Substitutions in a minibinder against Ribonuclease Z

The target is Ribonuclease Z from a Flavobacteriales bacterium.

Target sequence: MKIEHSENFVIVKKDTNQLENFIISLETKINNQLRDKNMIIDLLDFSELTSDLLKLFLKLIVICQKSNNSFVIVNNHINLNEVSDEMMVVPTIQEAKDIVEMEIIERELGM

Starting binder sequence: SYRLELKIARRRAKIALKIGNYGDEADELFEEAKRLARIGPKDEKERKLLDEILDILEEIEEKKKEEKKKN

In silico complex, binder last:
């Protein structure tokens, strides 16, 4: 996995690892090195992503929710109509950044 | 998804109203609301979301007019 740090979030890119191995590594990072970070998960290179496979992220989403942090998935291959409303999936990195910034403002305002 | 876009637009509209951002953000939100209205809600939940967005944007327009009168 590749990790890009920014002031308000981190971008974690899935590279060549299988999805299950990526999720195990990501969970470890979220509980340690990336604790309390807003997360953008770059899956743009994962053309086989399905709504069922997205469910593997639900545990990580809950972890970030409990720490009041954003968790945004980026993929442009999946049919967004099949994605659960509880999951934030957007087609571009810029849209993910915009969502994280919006959520930071919401938290500051007590919304 | 259309429902997610409605939920995001509502969140942005509430922020804009609360912080008093009645300029460029409000204009973008108004254009987004027109696009969402043109597509059209498919059920009551989506209709209520769209109606709420439009209500917030109407309030933003009223406050924008109030600021112009003060200037």
């Amino acid at each position: 996995m590749k990790i890009e740090h920014s002031e308000n979030f981190v971008i974690v890119k899935k590279d060549t690892n299988q999805l299950e191995n990526f999720i195990i590594s990501l969970e470890t990072k979220i509980n340690n090195q990336l604790r309390d970070k807003n997360m953008i998960i770059d899956l743009l290179d994962f053309s086989e992503l399905t709504s069922d496979l997205l469910k593997l992220f639900l545990k990580l989403i809950v972890i970030c929710q409990k720490s009041n942090n954003s968790f945004v998935i980026v993929n442009n291959h999946i049919n967004l109509n099949e994605v659960s409303d509880e999951m934030m999936v957007v087609p571009t990195i810029q849209e993910a950044k915009d969502i994280v910034e919006m959520e930071i403002i919401e938290r500051e305002l007590g919304m | 998804s259309y429902r997610l876009e409605l939920k995001i637009a509502r969140r942005r509209a509430k922020i804009a109203l609360k912080i008093g951002n009645y300029g460029d953000e409000a204009d973008e939100l108004f254009e987004e609301a027109k696009r969402l209205a043109r597509i059209g809600p498919k059920d009551e939940k989506e209709r209520k979301l769209l109606d709420e967005i439009l209500d917030i944007l109407e309030e933003i327009e009223e406050k924008k007019k109030e600021e112009k009168k003060k200037n």

Every structure and binding outcome here is a computed prediction, with no laboratory measurement behind it.

1. What do K7H and R11G do to the starting binder, the first template? In its first helix, K7 forms a salt bridge with target D85, while R11 pairs with target E103 and E106 and rests against M102. Predicted affinity decreases sharply, and no reliable binding arrangement emerges. Losing two positive charges that face acidic residues is a likely cause, and glycine may also weaken the helix.

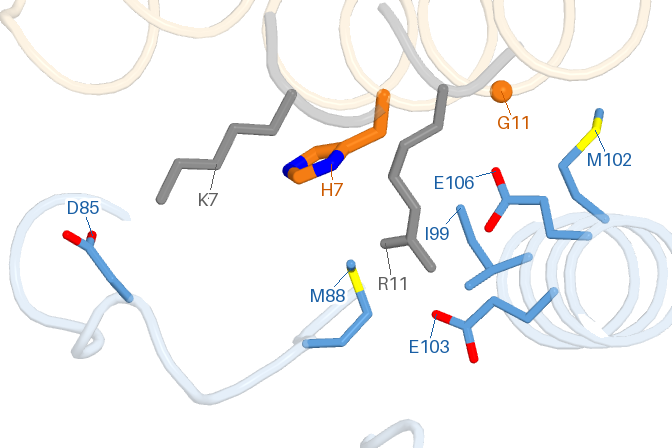
R11G and K7H near target D85, M102, E103 and E106, with old side chains gray, new ones orange and target residues blue. Only one of the repeated predictions is pictured each time, with dashes for its possible hydrogen bonds; a bond that most other predictions lack is treated as absent in the text.

2. How does the binder respond to R3K and E31K? R3 grazes target D85, and E31, in the second helix, has no lasting target contact. Predicted affinity is essentially unchanged, so the template stays. Neither lysine engages the target, which probably explains the indifference.

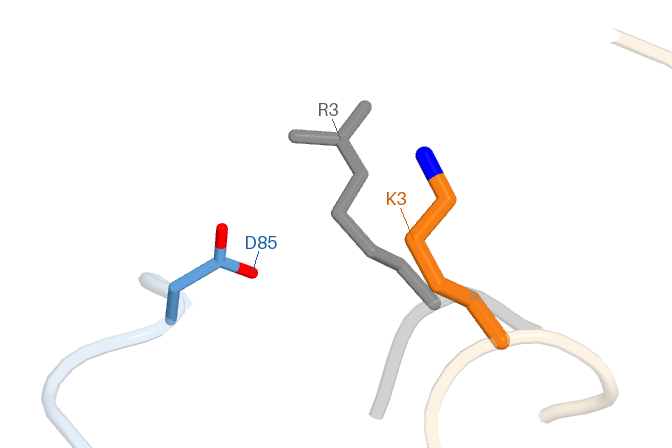
R3K beside target D85.

3. What follows from S1A, R3L and I8T? At the binder's tip, S1 lies against target L80; R3 skims target D85, and I8 meets target I99. There is a large decrease in predicted affinity. The variant cannot be placed with confidence. Polar threonine may suit the hydrophobic I99 poorly, but no substitution is tested alone.

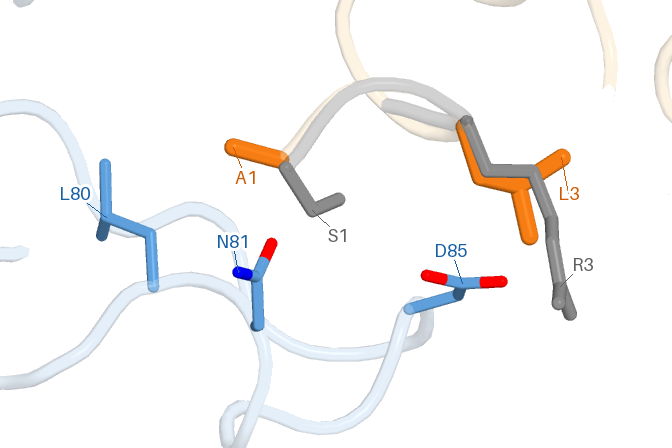
S1A and R3L near target L80, N81 and D85, with the variant overlaid on the template's pose.

4. What about K18M with K45H? Binder K18 touches target L109 and M111 and hydrogen-bonds to the L109 backbone; K45, in the third helix, brushes target D85. Predicted affinity decreases steeply, leaving no dependable pose. Removing two lysines plausibly weakens attraction to this acidic surface.

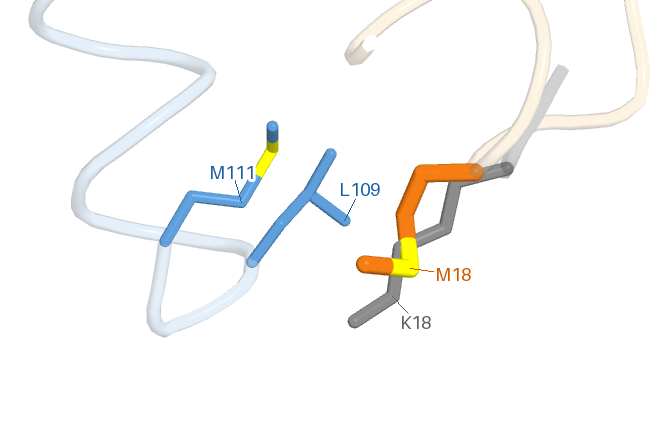
K18M beside target L109 and M111.

5. Do R3Q, R12M and K14I make a difference? The original residues make only glancing contact with target D85, M102 and M111, respectively. Predicted affinity decreases greatly, and the binder's placement becomes uncertain. Such faint contacts hardly explain this, though the loss of three positive charges might.

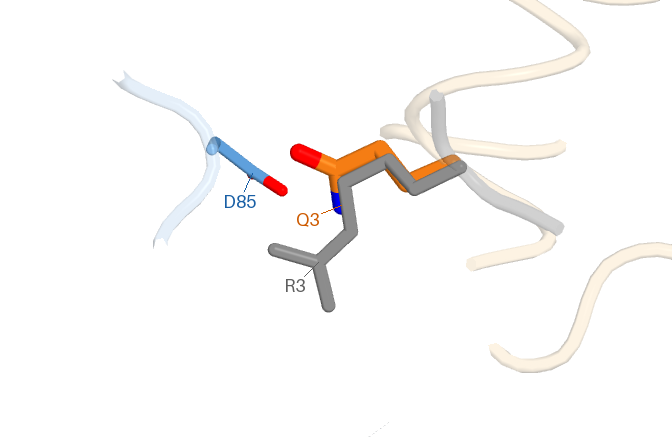
R3Q beside target D85.

6. What happens when R3K accompanies I19K? Binder R3 just reaches target D85, and I19 sits against target L109. Predicted affinity increases, and this variant becomes the template. K3 makes no steady contact, K19 still meets L109, and binder I15 loses its contact with target I105. Lysine at 19 may preserve packing through its hydrocarbon stem while adding favorable charge. The neutral result with R3K in variant 2 points toward I19K, without isolating it.

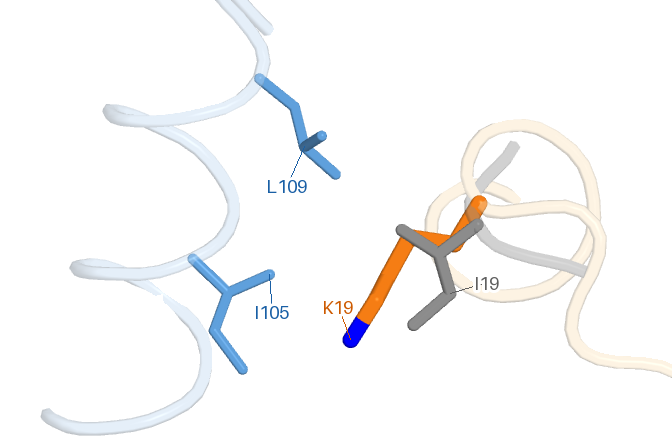
I19K beside target I105 and L109.

7. How do S1Y, R11I and I15H fare? Binder S1 touches target L80, R11 engages target M102, E103 and E106, and I15 leans on target E106 and M111. The result is a steep decrease in predicted affinity, with no well-defined complex. Isoleucine cannot replace arginine's salt bridges, and histidine may fit poorly where I15 sits.

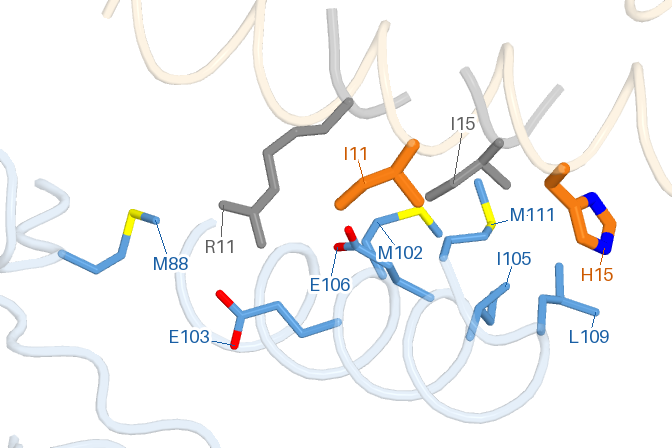
R11I and I15H among target M102, E103, I105, E106 and M111.

8. What is the effect of L4D, I8M and R11E? Binder L4 and I8 contact target M88 and I99, respectively, and R11 bridges to target E103 and E106. Predicted affinity stays about level, and the template is kept. The binder adopts a different pose, however, in which none of the new residues steadily touches the target. The result therefore does not show that the original interface tolerates these acidic side chains.

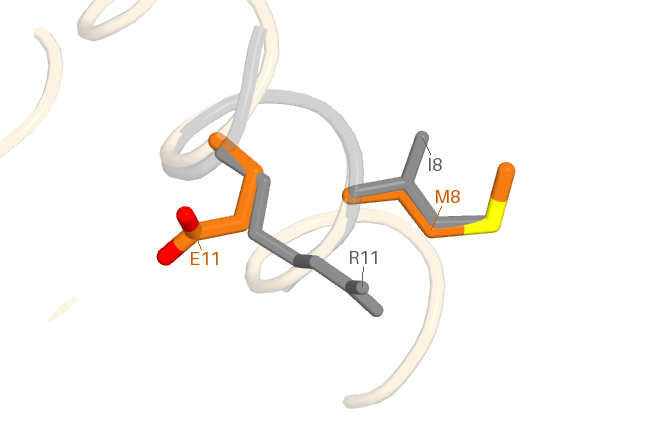
R11E and I8M, with the template overlaid on the variant's pose and no target residue near enough to draw.

9. Where do K7N, I8F and R11F lead? Binder K7 and R11 supply salt bridges to target D85, E103 and E106, while I8 adjoins target I99. Predicted affinity decreases sharply. No trustworthy pose remains, suggesting that added aromatic bulk cannot make up for the missing charge pairs.

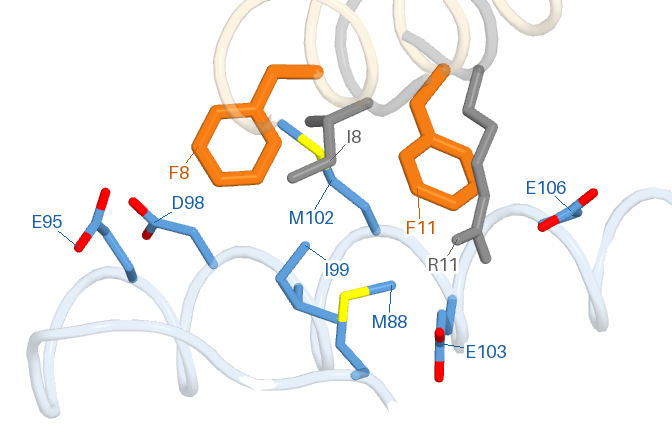
R11F and I8F near target I99, M102, E103 and E106.

10. What comes of D24E, D55E and K68E? These positions, in the binder's second and third helices, lack persistent target contacts. Predicted affinity holds roughly steady, and the substitutions are not retained. The glutamates also stay out of the interface, so even the charge reversal at 68 seems to matter little.

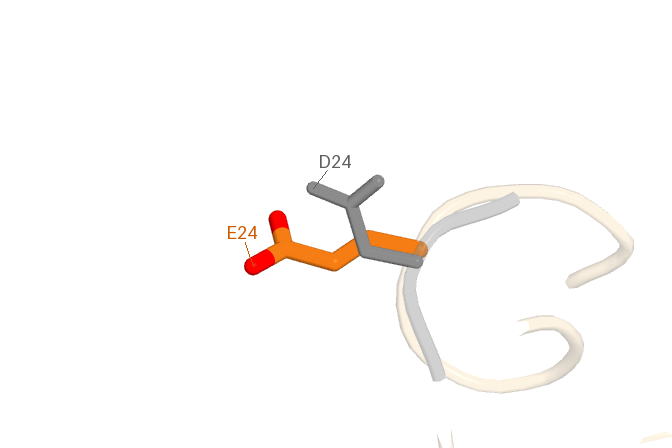
D24E, with no target residue close enough to show.

11. How does the combination of L4F, I8V and R11Y behave? Binder L4 meets target M88, I8 meets target I99, and R11 contacts target M102, E103 and E106. A large decrease in predicted affinity follows, and the binding geometry is unresolved. Tyrosine lacks the charge for salt bridges, and phenylalanine may crowd position 4.

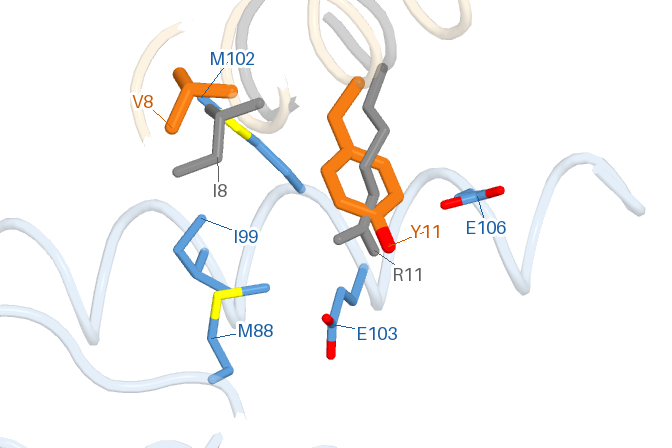
R11Y and I8V near target M88, I99, M102, E103 and E106.

12. What if the binder carries S1F, L4I and K18L? S1 and L4 rest on target L80 and M88, while K18 contacts target M111 and L109, including its backbone. Predicted affinity decreases heavily, with no convincing placement. Altered packing near the tip could contribute, as could losing the charge at 18, a feature shared with variant 4.

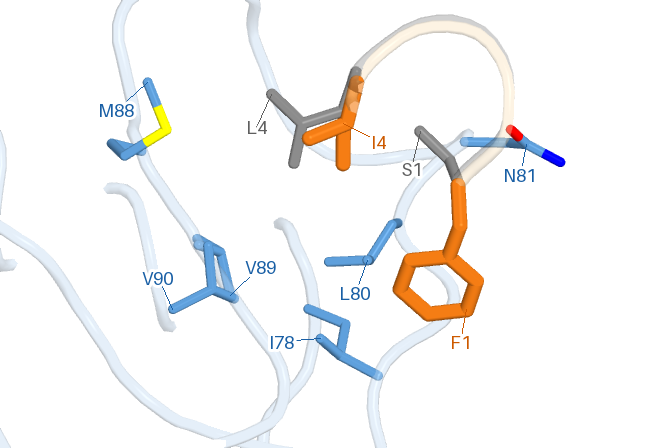
L4I and S1F near target L80, M88 and V90, with the variant overlaid on the template's pose.

13. What do S1A, I8K and K19N bring? The template residues touch target L80, I99 and L109, respectively. Predicted affinity undergoes a large decrease, and new contacts cannot be assigned reliably. Lysine at 8 may put charge against a hydrophobic patch, while asparagine may be too short and polar to pack as isoleucine and lysine do at 19.

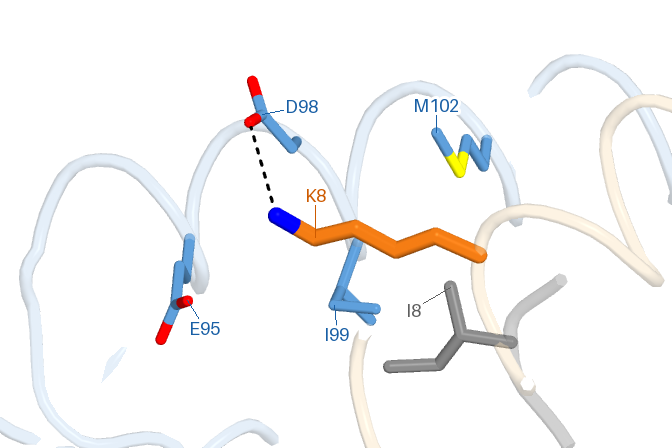
I8K near target E95, D98, I99 and M102.

14. How about L4E with K19R? Binder L4 lies against target M88, and K19 against target L109. Predicted affinity decreases strongly, without a credible pose. Glutamate may be unwelcome beside the nonpolar M88; the aspartate in variant 8 is tolerated in a different pose. The bulkier arginine could also contribute.

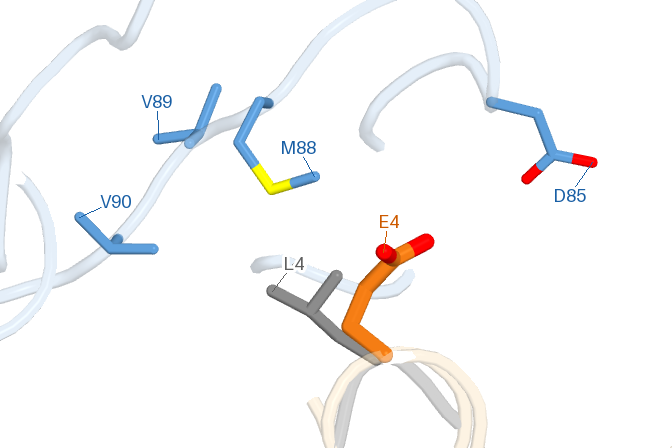
L4E near target D85, M88, V89 and V90, with the variant overlaid on the template's pose.

15. What results from S1Y and K14H? Binder S1 contacts target L80, and K14 lightly touches target M111. Predicted affinity decreases, so the template stands. Y1 reaches both L80 and target P91, H14 still grazes M111, and binder I15 gains target M102, but binder L4 loses its packing with target M88. The tyrosine may shift the helix, though the contacts give no clear explanation.

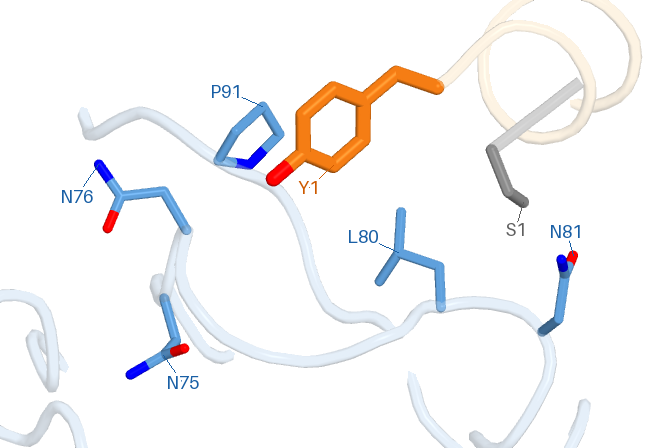
S1Y near target L80, N81 and P91.

16. How do I8V, A16V and I56T play out? Binder I8 rests against target I99, whereas A16 and I56 have no stable target contact. Predicted affinity increases, and all three substitutions enter the template. V8 only brushes target I99 and M102, and V16 and T56 remain out of contact. Binder I15 regains target I105, while L4 loosens from target M88 and K18 loses its hydrogen bond to target L109. The helix may settle more favorably, but no single substitution can take the credit.

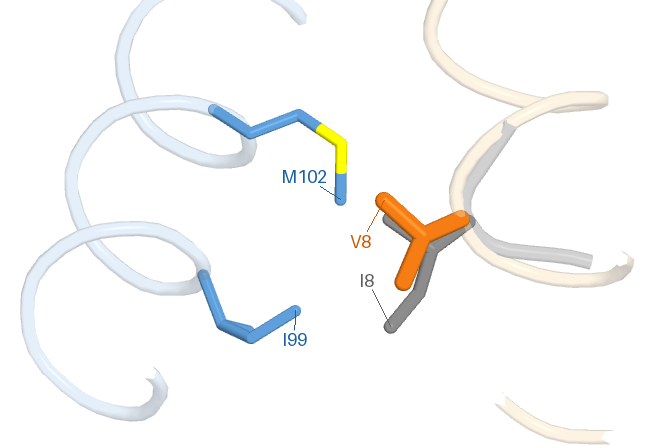
I8V beside target I99 and M102.

17. Does pairing A9L with D24E alter anything? Neither original binder residue consistently touches the target. There is no appreciable change in predicted affinity, and the template remains. L9 and E24 likewise make no lasting contact, probably leaving the interface undisturbed.

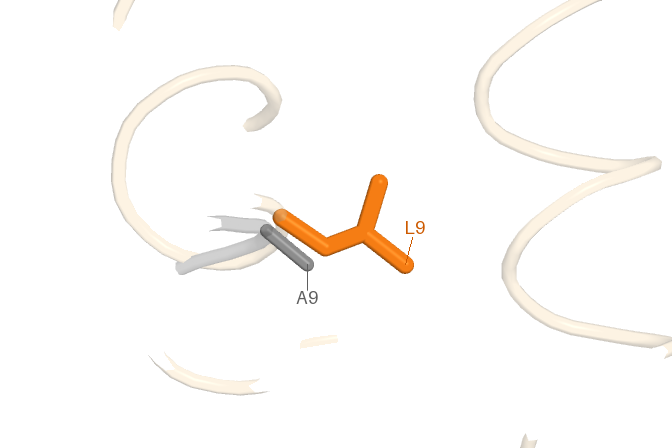
A9L, with no target residue near enough to appear.

18. What happens with L4I and I15M? Binder L4 skims target L80 and M88 through P91, while I15 nestles among target M102, I105, E106 and M111. Predicted affinity decreases sharply, and no reliable pose is found. Both substitutions preserve hydrophobic character, so side-chain shape probably matters at one or both positions.

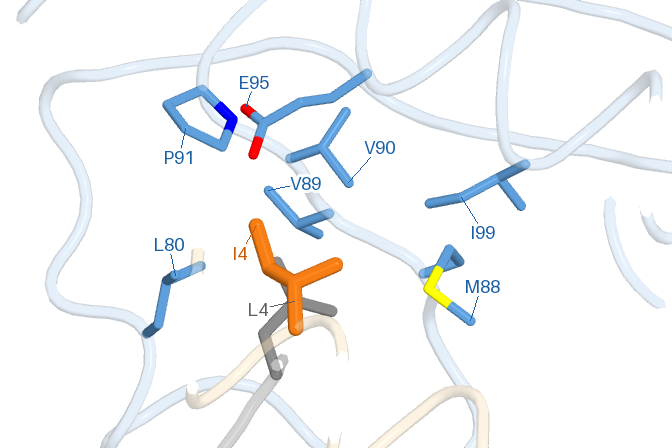
L4I near target L80, M88, V89, V90 and P91.

The best design overall is variant 16, which carries R3K, I8V, A16V, I19K and I56T and has higher predicted affinity than the starting binder.

Final binder sequence: SYKLELKVARRRAKIVLKKGNYGDEADELFEEAKRLARIGPKDEKERKLLDEILDTLEEIEEKKKEEKKKN

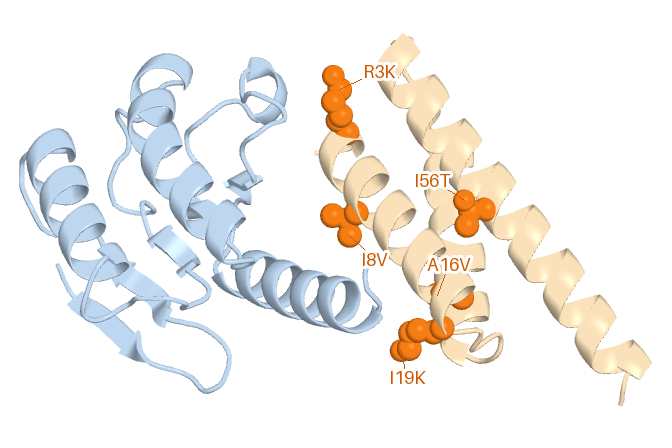
The final complex, with the target pale blue, the binder pale orange and side chains that differ from the start shown as orange spheres.

Against this target, the predictions favor a helix that combines positive charge with compact hydrophobic packing. Binder R11 pairs with target E103 and E106 and lies against M102, while binder K7 and, from the third helix, K45 pair with target D85. Binder I15 supplies a branched hydrophobic side chain among target M102, I105, E106 and M111. Binder K18 and K19 lay long, charged side chains against target L109, with K18 also reaching M111. At the edge of the interface, the favored design has serine at 1, leucine at 4 and valine at 8.

The predictions argue against removing positive charges from the binding face, especially at 11, where every variant with a replacement either loses much predicted affinity or adopts another pose. They also disfavor reshaping L4 or I15, or placing aromatic residues at 1, 4 or 8. Because all these substitutions come in combinations, the overall pattern is firmer than the case against any one of them.